Interviewer: An arginine stands out from a helix at this site, its long side chain offering both a charged tip and a greasy stem. It belongs to the GntR-type helix-turn-helix domain of BphR, a transcriptional regulator from Paraburkholderia xenovorans.

The target sequence is: RSLIEATFQRLRADIVEGRLAAGSRLAIEDLKSRYEVSGGTVREALSLLVANNLVQTQAQRGFHVTPM

The starting binder, a nanobody, is: QVQLVESGGGVVQPGRSLRLSCAASGSTSGIFLMGWYRQAPGKQRELVASIVTLTGFTNYADSVKGRFTISRDNSKNTMYLQMNSLKPEDTAVYYCYALSFSEDDPDSNEVYKYWGQGTQVTVSS

Predicted complex (target, then binder):
Amino acid sequence: RSLIEATFQRLRADIVEGRLAAGSRLAIEDLKSRYEVSGGTVREALSLLVANNLVQTQAQRGFHVTPM
Amino acid sequence: QVQLVESGGGVVQPGRSLRLSCAASGSTSGIFLMGWYRQAPGKQRELVASIVTLTGFTNYADSVKGRFTISRDNSKNTMYLQMNSLKPEDTAVYYCYALSFSEDDPDSNEVYKYWGQGTQVTVSS
Repeated sequence: RSLIEATFQRLRADIVEGRLAAGSRLAIEDLKSRYEVSGGTVREALSLLVANNLVQTQAQRGFHVTPM
Repeated sequence: QVQLVESGGGVVQPGRSLRLSCAASGSTSGIFLMGWYRQAPGKQRELVASIVTLTGFTNYADSVKGRFTISRDNSKNTMYLQMNSLKPEDTAVYYCYALSFSEDDPDSNEVYKYWGQGTQVTVSS
């Protein structure tokens, strides 16, 4: 299982289980520290989460957990 | 800057097929997701399909599952939407869109959205 896939699954689990709250902002620097991975790995995991509609982009910038 | 150009729209009878194309040009290396939205008269723009550029992972609206197929030619920065078994309810302006990371700072939280001009699809007898 790739590091991107592992990071995606960890992030997905944290969202589904409420450790990362619905509607909350997801900052790349915070996610790098949380999962101990590179910014590139975080970006790839976020792209999969956007495609799955678990994460949304804001009008101006940034990533947020999709509101319930 | 990213430019998106759609083509392939038209007027077709119910049950027929159309293939839409979206060509991306400019600073395309940051693009991580491409897709199609559509907007029917009097309705809000809605997601139809999307594709993740690195993995090819796809997502579809329930209303088009099994009828529409999104694909991408990685070598040409061109995305396609094959629309089969078209229904009058599919009548809309179809917009290509893309999401891009900042190319200047890999730790930036910025995401840029780009839209094409739209192409009309009309399904009518």

Numbering runs sequentially along each chain, with no antibody scheme. How do the two meet?

Designer: The binder's CDR3 backbone hydrogen-bonds to that arginine, the target's R43, while CDR1 and CDR2 lie along the target helix bearing E44, S47, L48 and A51. Every structure and binding effect here is computed, and none is measured.

Interviewer: One candidate combines L to I at position 54, F to S at 57, D to Y at 107 and S to M at 108. Is it predicted to bind tighter or looser than the start?

Designer: Much looser. No dependable pose emerges. In the start, the binder's L54 touches the target's E44, F57 covers its A51 and N52, and D107 forms a salt bridge with its K32. Losing the ring or the charge could hurt, but no single swap can be blamed.

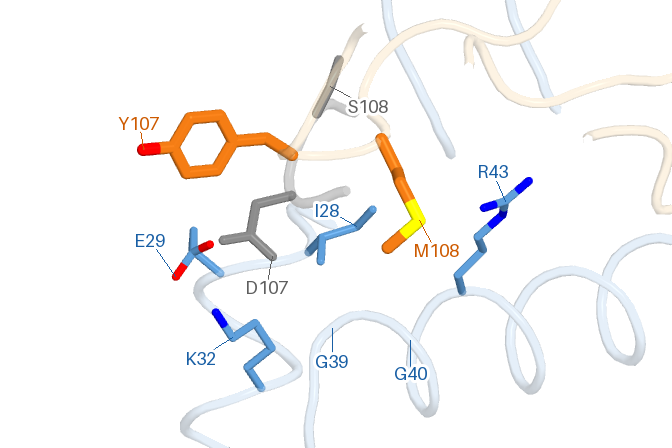
D to Y at 107 and S to M at 108 near the target's I28, E29, K32 and R43, with old side chains gray, new ones orange and target residues blue. In every panel, a dashed line is a polar contact in that particular model; a bond that most other predictions lack is treated as absent in the text.

Interviewer: True or false: S to R at position 108 would cost predicted binding.

Designer: True, a great deal. The serine only grazes the target's I28 and R43, and the arginine version has no reliable placement. A long, positive side chain beside R43 may bring both crowding and repulsion.

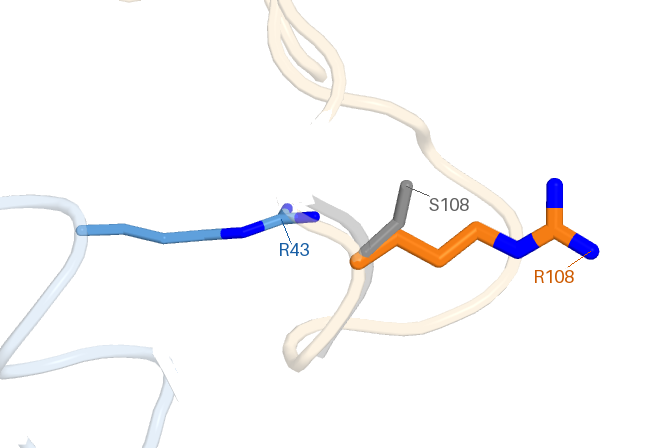
S to R at position 108, beside the target's R43.

Interviewer: Tell me what V to F at position 111 does to predicted affinity.

Designer: It lowers it sharply. This CDR3 valine rests against the target's T57 and F63. With phenylalanine the complex becomes uncertain, suggesting that a rigid ring is too bulky there.

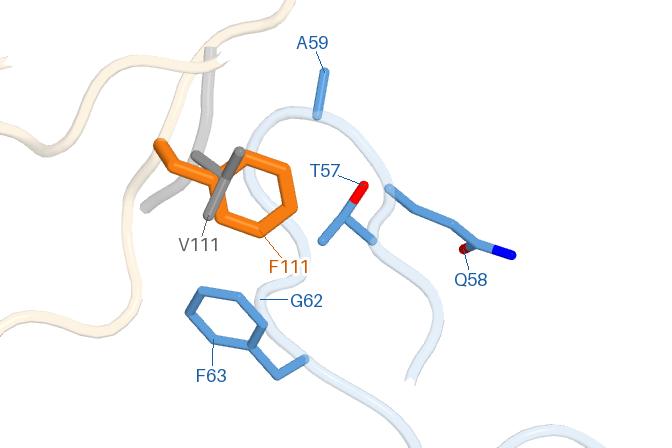
V to F at position 111, near the target's T57, G62 and F63.

Interviewer: Take L to F at position 33, L to D at 54, T to M at 55 and D to Y at 107. Tighter or looser in the prediction?

Designer: Far looser, with no trustworthy pose. The original L33, L54 and T55 meet the target's A51, E44 and L48, respectively. Aspartate could repel E44, and tyrosine gives up the salt bridge to the target's K32, but these effects cannot be separated.

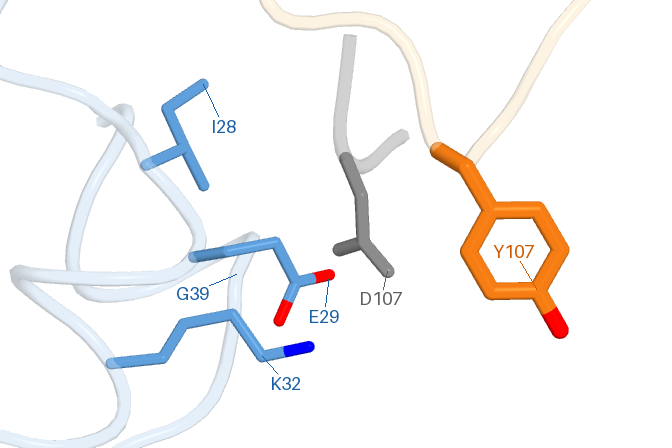
D to Y at position 107, laid onto the earlier pose near the target's I28, E29 and K32.

Interviewer: True or false: S to F at position 102 would weaken modelled binding.

Designer: False; it stays about level. Both residues hydrogen-bond to the target's R43 through their backbone, which probably makes the side chain matter little. The swap is not kept.

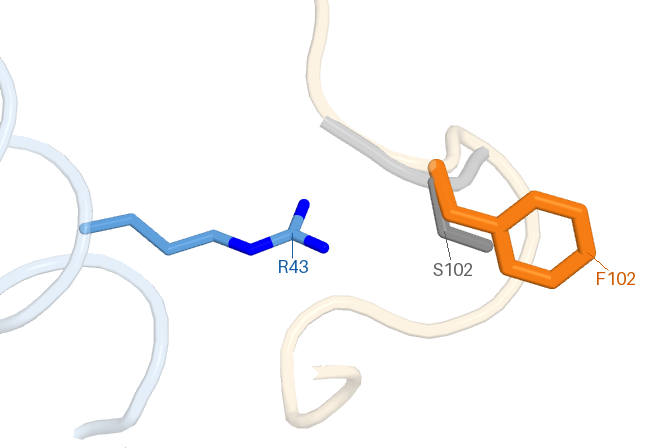
S to F at position 102, with the target's R43.

Interviewer: What does S to F at position 108 do to computed affinity?

Designer: It lowers it greatly. Serine's light touch on the target's I28 and R43 gives way to an unresolved pose. Phenylalanine is uncharged, so bulk alone may be enough to upset this part of CDR3.

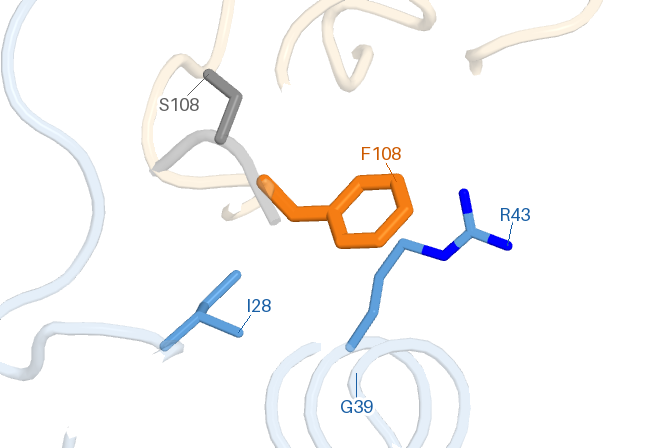
S to F at position 108, near the target's I28, G39 and R43.

Interviewer: Consider F to M at position 57, L to D at 99, D to Q at 105 and S to N at 108. Is the predicted hold tighter or looser?

Designer: Neither; it roughly matches the running best, which remains the start. M57 keeps contact with the target's A51 but loses N52. D99 hydrogen-bonds to the target's T57, where leucine only skimmed V50. Q105 retains a backbone bond to the target's R43, and N108 adds one. Gains and losses may cancel, and a compact polar residue seems tolerable at 108, at least in this company.

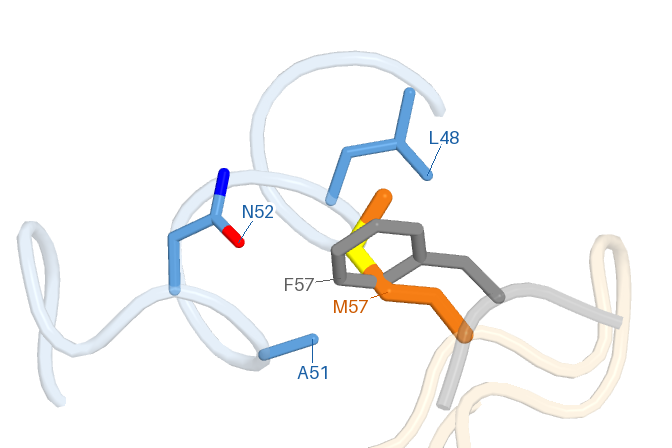
F to M at position 57, by the target's L48, A51 and N52.

Interviewer: True or false: F to Q at position 101 is expected to give up binding.

Designer: True, and the loss is large. The phenylalanine lies against the target's R43 and F63, and with glutamine no convincing pose is found. A flat, nonpolar ring likely suits an arginine and an aromatic neighbour in a way a flexible amide cannot.

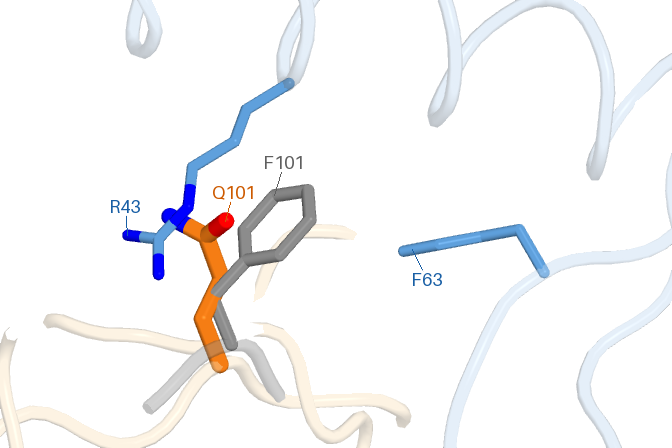
F to Q at position 101, laid onto the earlier pose beside the target's R43 and F63.

Interviewer: Tell me how predicted affinity responds to V to L at position 52, T to R at 53, F to Y at 57 and N to E at 59.

Designer: It rises, and this candidate becomes the running best with all four CDR2 swaps. The pose shifts. Valine touched the target's L48, whereas L52 also reaches I4 and E44. Y57 leaves the target's A51 and N52 for I4, E5 and L48. E59 trades a hydrogen bond to the target's A51 backbone for contact with F8 and L48, while R53 only brushes E44.

The binder's F32 also moves from the target's S47 to R43 and E44, and its S102 loses the bond to R43. Wider coverage of nonpolar surface plausibly explains the gain, but the credit belongs to the group.

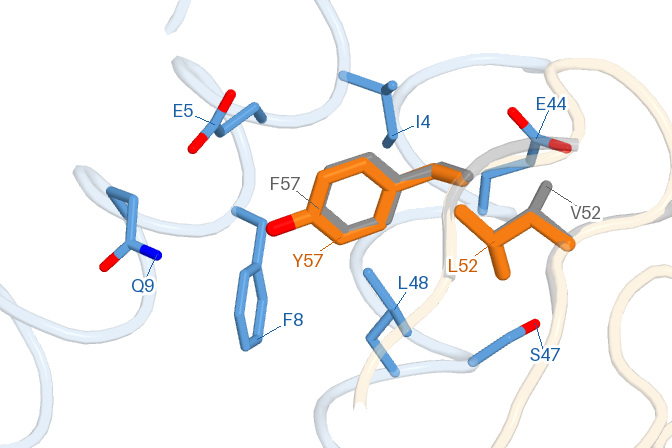
F to Y at 57 and V to L at 52, with the old binder laid onto the new pose near the target's I4, E5, F8, E44 and L48.

Interviewer: Against that running best, is P to T at position 106 modelled as tighter or looser?

Designer: Neither; it is about the same, so proline stays. The backbone hydrogen bond to the target's R43 survives, and apparently does not need proline's rigidity.

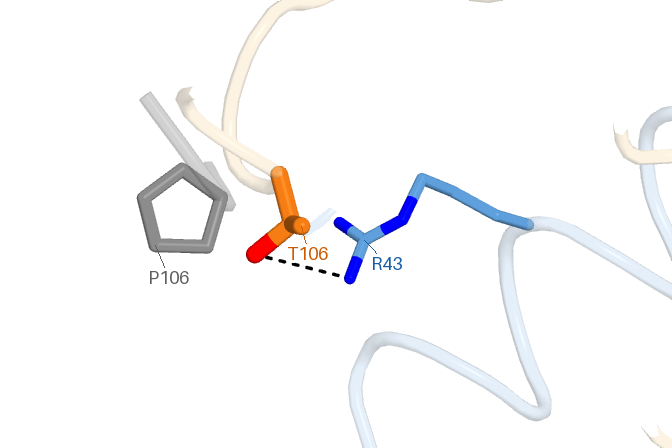
P to T at position 106, beside the target's R43.

Interviewer: True or false: V to L at position 111 would reduce predicted binding.

Designer: False; it gains binding and is carried forward. Valine touched the target's T57 and F63, while leucine touches V50 and F63. The binder's E110 gains a hydrogen bond to the target's Q60 backbone, though a few contacts slip elsewhere. Leucine may supply extra reach with a flexibility that phenylalanine, tried in the earlier pose, lacks.

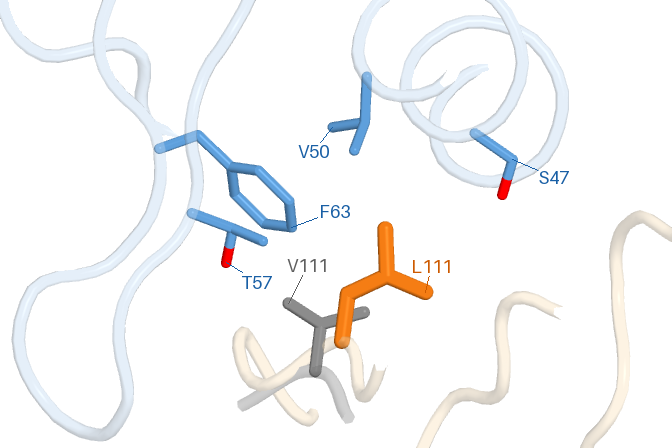
V to L at position 111, among the target's V50, T57 and F63.

Interviewer: What does Y to W at position 97 do to expected affinity?

Designer: It drops steeply. Tyrosine, at the base of CDR3, sits against the target's A51, and tryptophan leaves the binder without a credible placement. Alanine lets a partner approach closely, so there may be no room for a double ring.

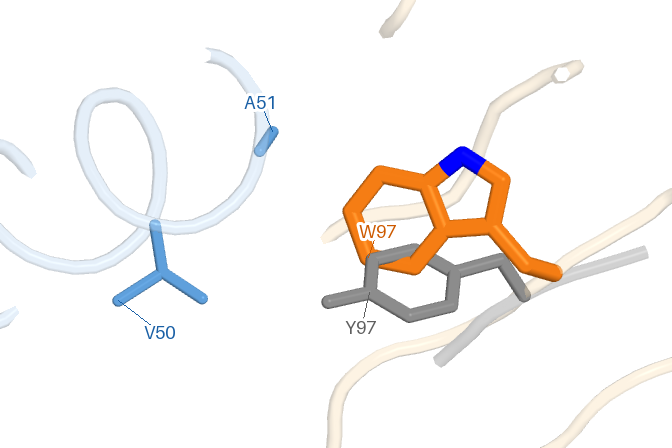
Y to W at position 97, near the target's V50 and A51.

Interviewer: Does F to Y at position 101 come out tighter or looser computationally?

Designer: Much looser, and the pose is uncertain. Only a hydroxyl is added to the ring that meets the target's R43 and F63. Since glutamine also fares badly, I infer a snug spot that disfavors polar groups.

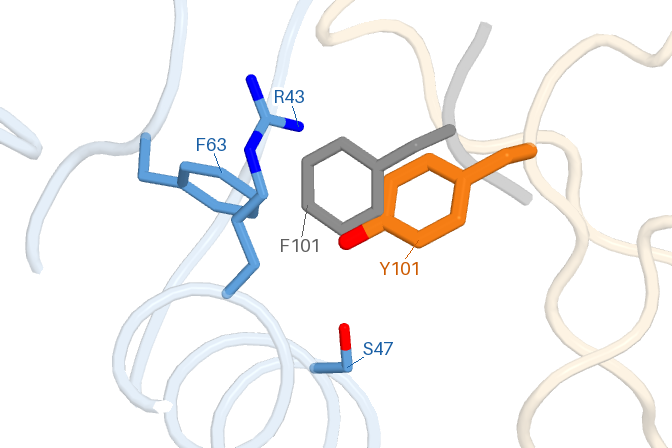
F to Y at position 101, by the target's R43, S47 and F63.

Interviewer: True or false: L to M at position 99 would sacrifice modelled binding.

Designer: True, heavily. Methionine keeps leucine's contacts with the target's S47 and V50 and adds A51, but the binder's T55 loses its contact and hydrogen bonds with the target's E44. The longer side chain may nudge the binder enough to loosen CDR2. Aspartate was tolerated here, though in the earlier pose and among other swaps.

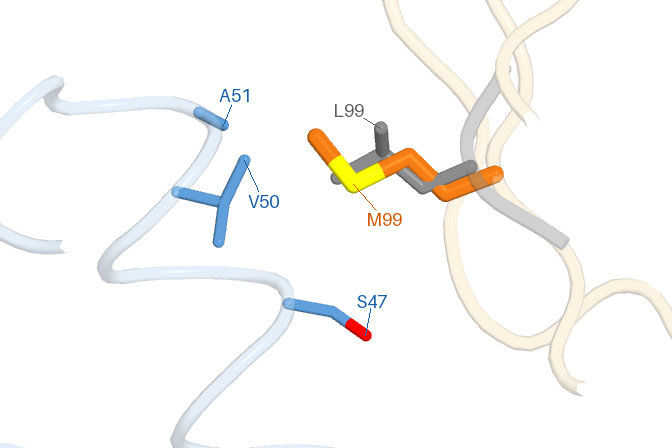
L to M at position 99, against the target's S47, V50 and A51.

Interviewer: Tell me the predicted effect on affinity of L to F at position 33 alone.

Designer: A large fall. Both side chains touch the target's S47, L48 and A51. Elsewhere, the binder's L47 leaves the target's A51 and its E59 leaves F8, while its L111 regains the target's T57. The ring might wedge the surfaces apart, but the contacts do not fully explain so big a loss.

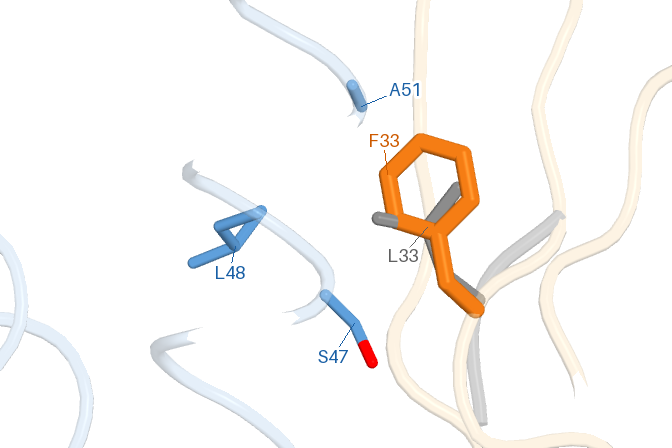
L to F at position 33, facing the target's S47, L48 and A51.

Interviewer: With F to M at position 32, is the binder predicted to be tighter or looser than the running best?

Designer: Tighter, and the swap is kept. Methionine preserves phenylalanine's contacts with the target's R43 and E44 and adds S47, while the binder's L99 now reaches the target's A51. A flexible chain probably follows the helix surface better than a ring.

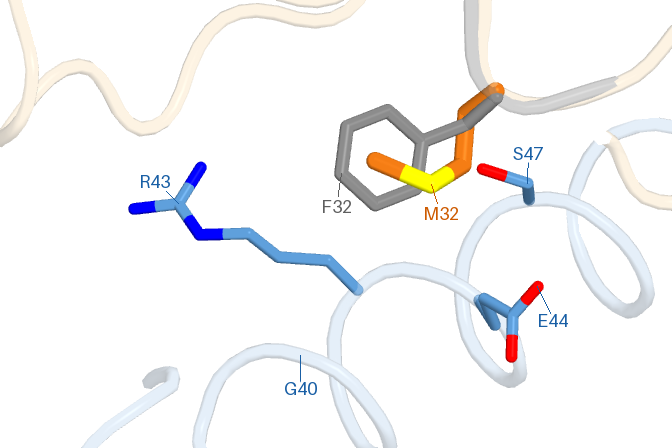
F to M at position 32, along the target's R43, E44 and S47.

Interviewer: Which design comes out best overall?

Designer: That one, carrying M32, L52, R53, Y57, E59 and L111. It is predicted to bind far better than the start, with a confidently modelled interface.

Its sequence is: QVQLVESGGGVVQPGRSLRLSCAASGSTSGIMLMGWYRQAPGKQRELVASILRLTGYTEYADSVKGRFTISRDNSKNTMYLQMNSLKPEDTAVYYCYALSFSEDDPDSNELYKYWGQGTQVTVSS

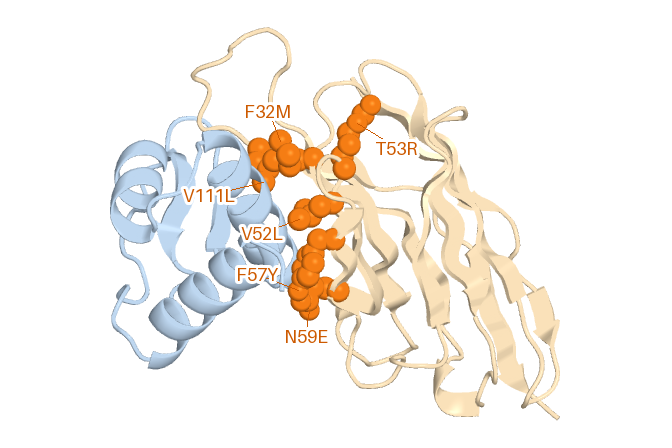
The whole final complex, with the target pale blue, the binder pale orange and side chains that differ from the start as orange spheres.

Interviewer: So what does this target want from a binder?

Designer: The predictions favor close nonpolar coverage of the target helix from R43 to A51: flexible methionine at binder position 32, leucines at 33 and 99, and tyrosine at 97. Around the target's F63, they favor phenylalanine at 101 and leucine at 111. In CDR2, L52, Y57 and E59, introduced together with R53, extend coverage to the target's I4, E5 and F8.

Hydrogen bonds complete the modelled interface. The binder's L54 backbone and T55 engage the target's E44, framework Y37 reaches the target's A51 backbone, and the CDR3 backbone at 106 and 108 holds its R43.

The predictions argue against larger rings at binder positions 33, 97 and 111, methionine at 99, polar groups at 101 and bulky residues at 108. Side-chain changes at 102 and 106 bring little. Above all, they favor a side chain that fits its own spot while leaving the rest of the interface seated.